The starting design is a 64-residue minibinder whose two helices lie across the β-strands of a DUF4783 domain-containing protein from a Saprospiraceae bacterium. All structures and binding outcomes described here are predicted by computer, and none is measured in a laboratory.

Target sequence: MRLPLIVVLSIFGLSAQTQGFSNFLDLMRKSDLNSMAEMMDQRMQYCFNDQIEIADKSVVIKALKAFLDRNVPKSIQPVHKGNSKGDDSSFTIATMESLNGRKYRIYLYGEAVHSKFLIKELRIDPL

Starting binder sequence: QEFEFTGSEEYELEEMIAFWERQVERVERQLRNSGGDDREEYERLLARYQETLRRLKEAVAESQ

On the binder's first helix, M16, F19 and W20 cover a largely hydrophobic patch around target F91, I93 and Y107. Further along, binder Q23 hydrogen-bonds to target R123, binder R26 forms salt bridges with target D50 and D125, and binder R29 also pairs with target D50. On the second helix, binder R48 and Y49 meet target E121, while binder E41 and Y42 join D38 of the connecting loop around target I54. The binder's N-terminal loop rests F3 against target K81. Each mutant is made from the best design so far, and substitutions always refer to the binder.

The first mutant, N33Q, scores about level with the starting design. Binder N33, at the end of the first helix, has no lasting contact with the target, and the slightly longer glutamine only grazes target Q51. The substitution is not kept.

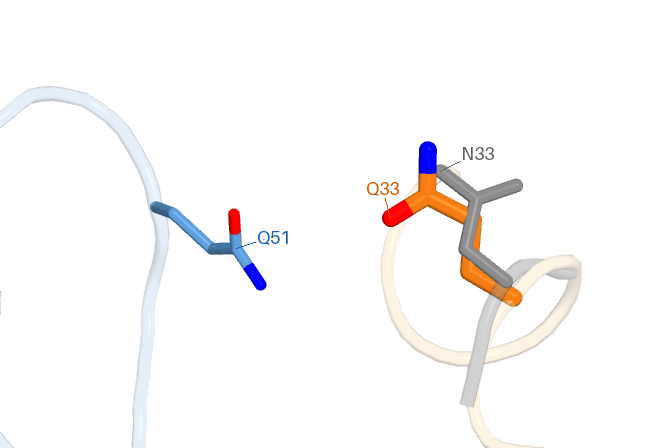
N33Q near target Q51, with the old side chain in gray, the new one in orange and target residues in blue. These views use one predicted model apiece and draw its polar contacts as dashes; a bond that most other predictions lack is treated as absent in the text.

R29L scores below the starting design. The arginine, on the first helix, holds target D50 through both a salt bridge and a hydrogen bond to its backbone. Leucine has no charge or side-chain hydrogen-bond donor and finds no steady partner, which probably explains the decline. R29 stays.

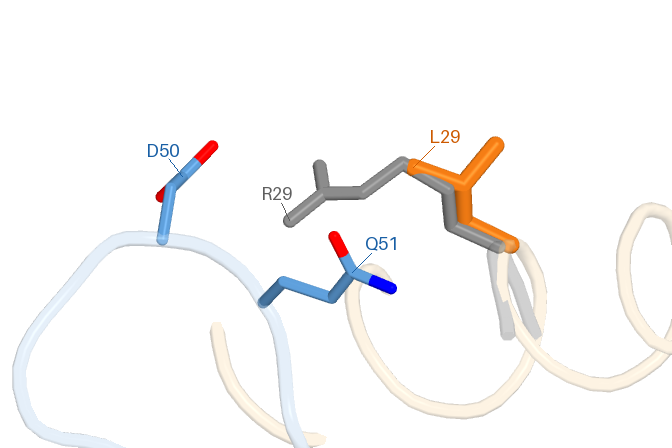
R29L beside target D50 and Q51.

Q23D+D38E also scores below the start. On the first helix, binder D23 trades a hydrogen bond to target R123 for salt bridges with target R105 and R123, but it sits close to the negative charge of target D125. In the connecting loop, binder D38 pairs with target R43 and leans on target I54, whereas E38 only brushes them. Either charge repulsion or the loosened loop could be responsible, and both substitutions are dropped. New salt bridges do not guarantee a gain.

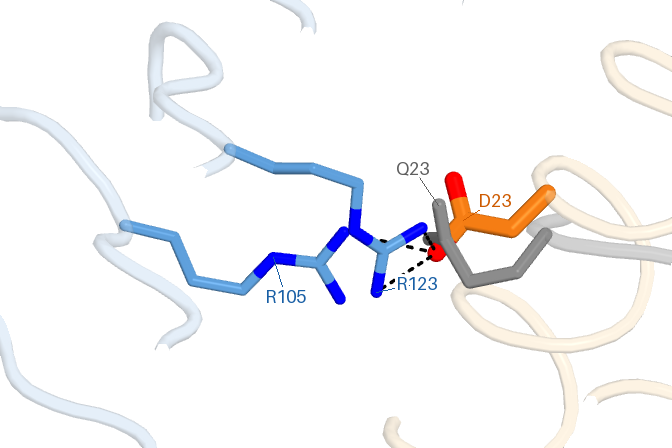
Q23D with target R105 and R123.

With E2Q, the design scores much as before. Binder E2, in the N-terminal loop, has no steady partner, and the neutral glutamine makes only glancing contact with target G82, N83 and G86. The starting design remains the best design so far.

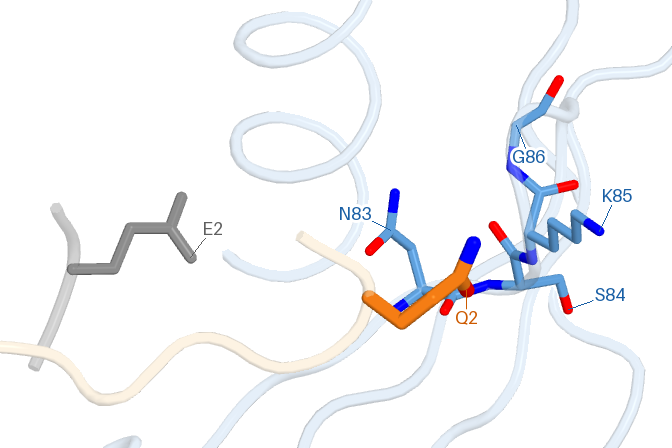
E2Q near target N83, S84, K85 and G86, with the old binder laid onto the new pose.

F3I likewise scores on a par with the start. Isoleucine lies against target K81 just as phenylalanine does, suggesting that this particular contact does not need an aromatic ring. The substitution is set aside.

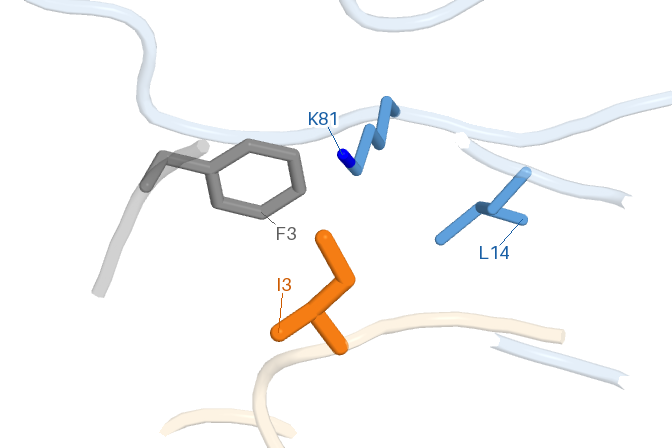
F3I with target L14 and K81, the old binder superimposed on the new pose.

V27L scores below the starting design. On the first helix, valine only just reaches target I52, while the longer leucine rests against it. Nearby, however, binder R26 loses its contact with that isoleucine, binder R29 loses its hydrogen bond to the backbone of target D50, and binder D38 comes away from target I54. The extra bulk may displace its neighbours, at a cost that new contacts elsewhere do not repay. V27 is retained.

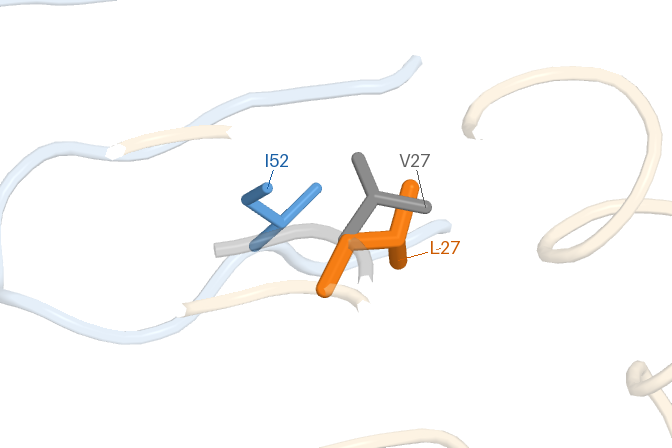
V27L next to target I52.

E4D scores above the start and becomes the best design so far. Binder E4 has no lasting target contact, but with aspartate here the N-terminal loop makes a backbone-to-backbone hydrogen bond with target N83, a strand residue. Binder Q1 also gains a hydrogen bond to target S89 and binder F3 settles against target G82 and S84, although binder M16 leaves target I93. The charge is unchanged and the new bond at position 4 uses the main chain, so the shorter side chain probably acts by favoring a loop shape that fits the target.

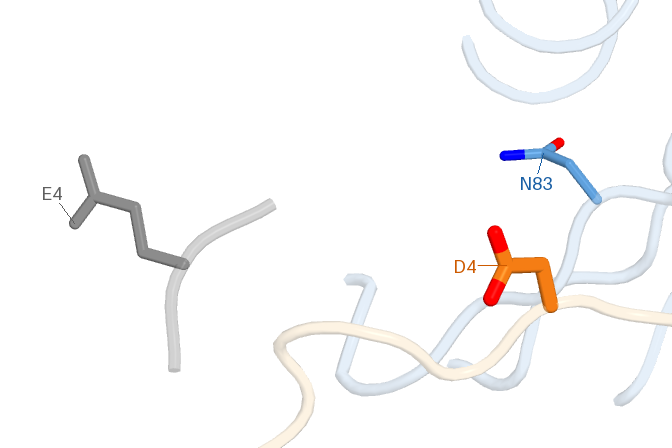
E4D and target N83, with the old binder overlaid on the new pose.

F3W+R22E scores above the E4D design, and both substitutions are carried forward. By now binder F3 occupies a site lined by target G82, N83, S84, S90, F91 and Y109. The larger tryptophan keeps these contacts and extends to target S89. On the first helix, binder R22 has no steady partner, whereas E22 forms a salt bridge with target R105, albeit near the like charge of target D125. Elsewhere, binder E2 gains contact with target K85, and binder R26 loses its salt bridge to target D50. A better-filled site and a new charge pair are both plausible benefits, but this mutant cannot separate them.

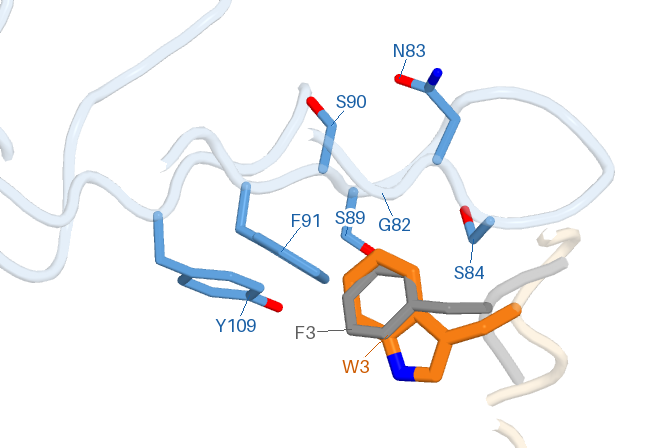
F3W among target G82, N83, S84, S89, S90, F91 and Y109.

W20F+D38H+E41T+Y42L scores above the best design so far and takes its place. On the first helix, binder F20 meets target F91 and Y107 as the tryptophan does. Binder H38 and T41 stay against target I54, though position 38 gives up its salt bridge with target R43. On the second helix, binder Y42 touches target I54 and hydrogen-bonds to the backbone of target I52, while L42 makes a nonpolar contact with that I52 instead. Binder Q30 now supplies a hydrogen bond to the same backbone, and binder R26 gains one to the backbone of target N49. Smaller side chains may let the helices seat better, but the gain belongs to the four substitutions as a group.

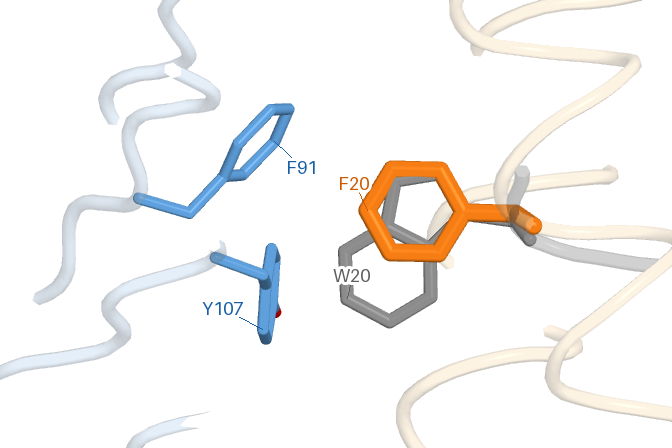
W20F against target F91 and Y107.

E2V+L45I scores about the same as this new design and is not kept. Binder V2 preserves the glutamate's contact and backbone-to-backbone hydrogen bond with target K85, as one might expect of a bond that involves no side chain. On the second helix, binder I45 keeps the leucine's contact with target I52 and adds target Q45, without evident benefit.

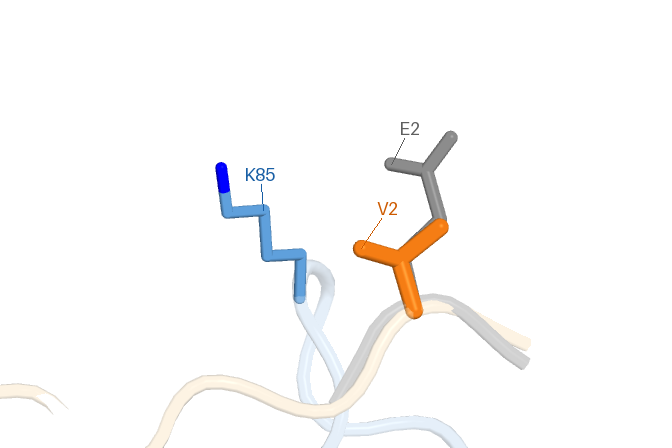
E2V beside target K85.

Q1S+E22R+Q23E+T52I scores neither clearly above nor below the best design so far. Binder position 1 shifts its hydrogen bond from target Y109 to target D87, and neighbouring binder E2 lets go of target K85. Restoring binder R22 replaces the salt bridge to target R105 with a like-charge encounter, while binder E23 turns the hydrogen bond to target R123 into a salt bridge, close to acidic target D125. Binder R26 regains target D50, and binder position 52, on the second helix, touches target F91 as either threonine or isoleucine. Gains and losses may cancel, and none of the substitutions is adopted.

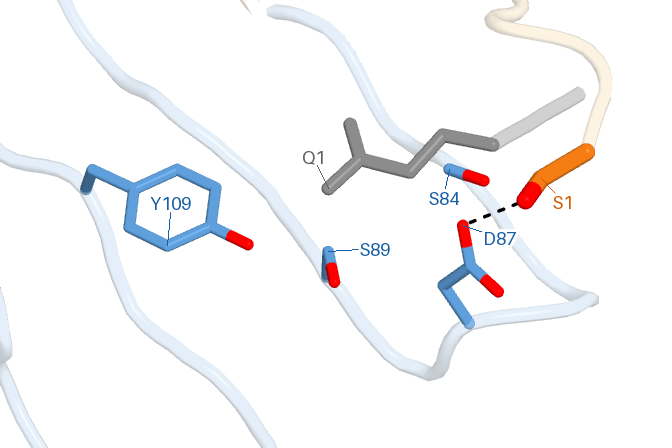
Q1S with target S84, D87, S89 and Y109.

N33Q+T52I also scores level and is left behind. Binder Q33 again only skims target Q51, and binder I52 lies against target F91 as the threonine does. A more hydrophobic side chain beside an aromatic ring might seem attractive, but no advantage shows here.

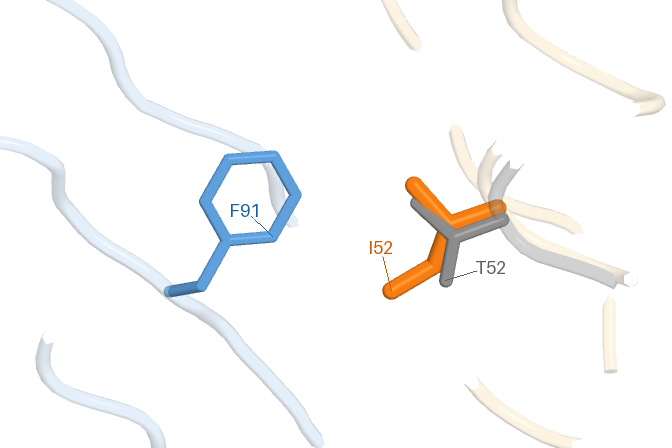
T52I next to target F91.

Q1N+F19Y scores roughly even with the best design so far, which stays in place. The shorter asparagine at binder position 1 loses the hydrogen bond to target Y109. Binder Y19 keeps the phenylalanine's contacts with target I93, R105 and Y107, while binder E22 loses its salt bridge to target R105. The site appears to accept either ring, and neither lost polar contact seems essential.

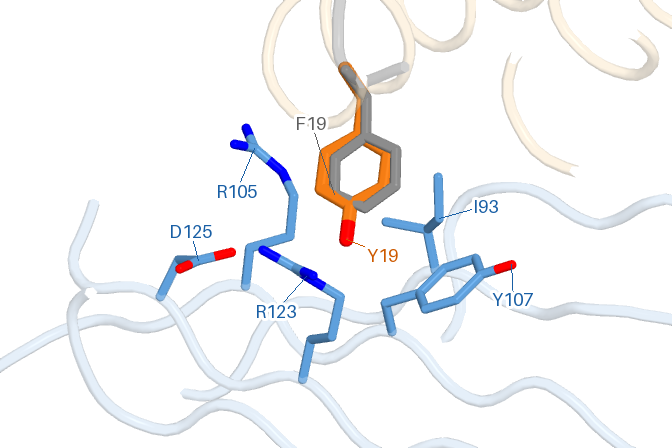
F19Y among target I93, R105, Y107, R123 and D125.

E2M+D4E+F5R+Y49F scores far below the best design so far and is discarded. Much of the N-terminal loop's hold disappears: binder positions 2 and 4 lose their backbone hydrogen bonds to target K85 and N83, and the charged R5 abandons the phenylalanine's contact with target F91. Binder W3 also slips from target S84 and S89. On the second helix, binder F49 touches target Y107 but lacks the hydroxyl with which tyrosine bonds to target E121 and R123. Reversing the helpful E4D probably contributes, though the loss cannot be apportioned among the substitutions.

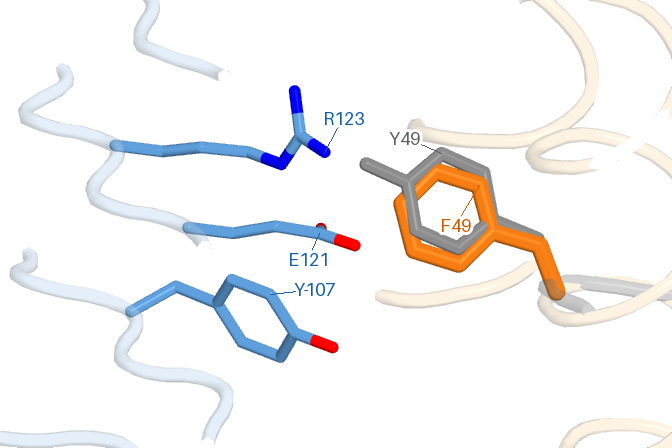
Y49F with target Y107, E121 and R123.

E12R+M16Y+R26N+R48F scores far below the best design so far as well. Before the change, binder E12 and M16 lie against target H80, with the methionine also reaching target F91. Binder R26 bonds to target D125 and the backbone of target N49, and binder R48 pairs with target E121 while resting on target Y109. The mutant cannot be placed reliably on the target, so there are no new contacts to interpret. Removing two salt-bridging arginines, or crowding target H80, could be the cause. The original residues stay.

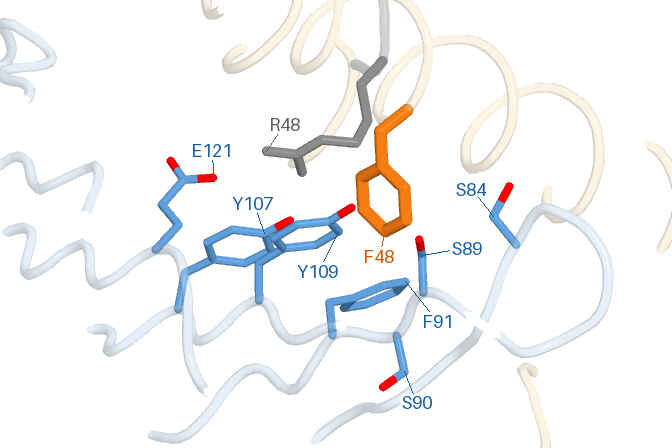
R48F with target S84, S89, S90, F91, Y107, Y109 and E121.

E2V+E22R scores about even with the best design so far and is not adopted. Binder V2 again holds the backbone bond to target K85. Binder R22 forfeits the salt bridge to target R105, while binder R26 recovers its own with target D50, perhaps in compensation. This hints that the earlier gain from F3W+R22E owes more to the tryptophan, although F3W is never tested alone.

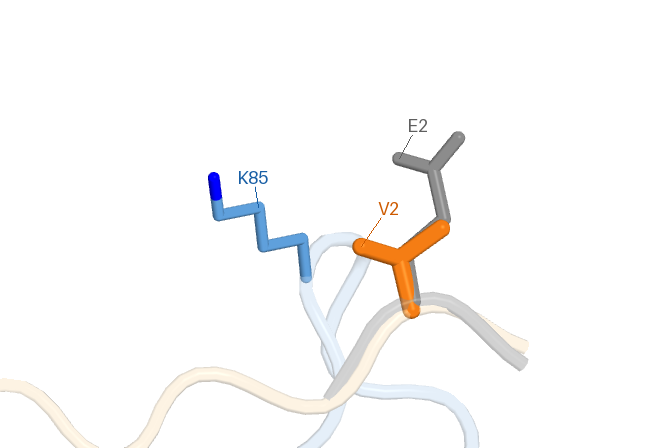
E2V alongside target K85.

The best design overall carries F3W+E4D+W20F+R22E+D38H+E41T+Y42L. It scores far above the starting design, and its interface is predicted with confidence.

Final binder sequence: QEWDFTGSEEYELEEMIAFFEEQVERVERQLRNSGGDHRETLERLLARYQETLRRLKEAVAESQ

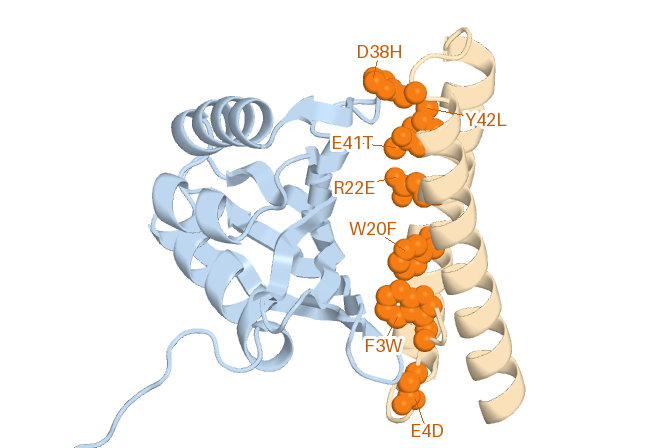
The whole final complex, with the target in pale blue, the binder in pale orange and side chains that differ from the start as orange spheres.

Against this target, the predictions favor a binder whose N-terminal loop pairs through its backbone with target N83 and K85. Aspartate is preferred to glutamate at binder position 4, the only substitution shown to help on its own. In the favored loop, a large aromatic at binder position 3 sits between target G82 and Y109, and binder F5 meets target F91. The first helix continues this nonpolar cover, with M16 and aromatic rings at positions 19 and 20 over target H80, F91, I93 and Y107. Around target I52 and I54, the favored design uses modest side chains, including binder V27, T41, L42 and L45.

The predictions also favor keeping the polar anchors. The clearest is binder R29 with target D50, while the evidence for binder R26 with target D125, binder R48 with target E121, and binder Y49 with target E121 and R123 comes only from combined substitutions. Binder positions 1, 2, 22, 33, 45 and 52 tolerate some variation. The changes to avoid are leucine at position 27 or 29, the Q23D+D38E pair, and combinations that loosen the N-terminal loop or strip the partners of the target's charged residues.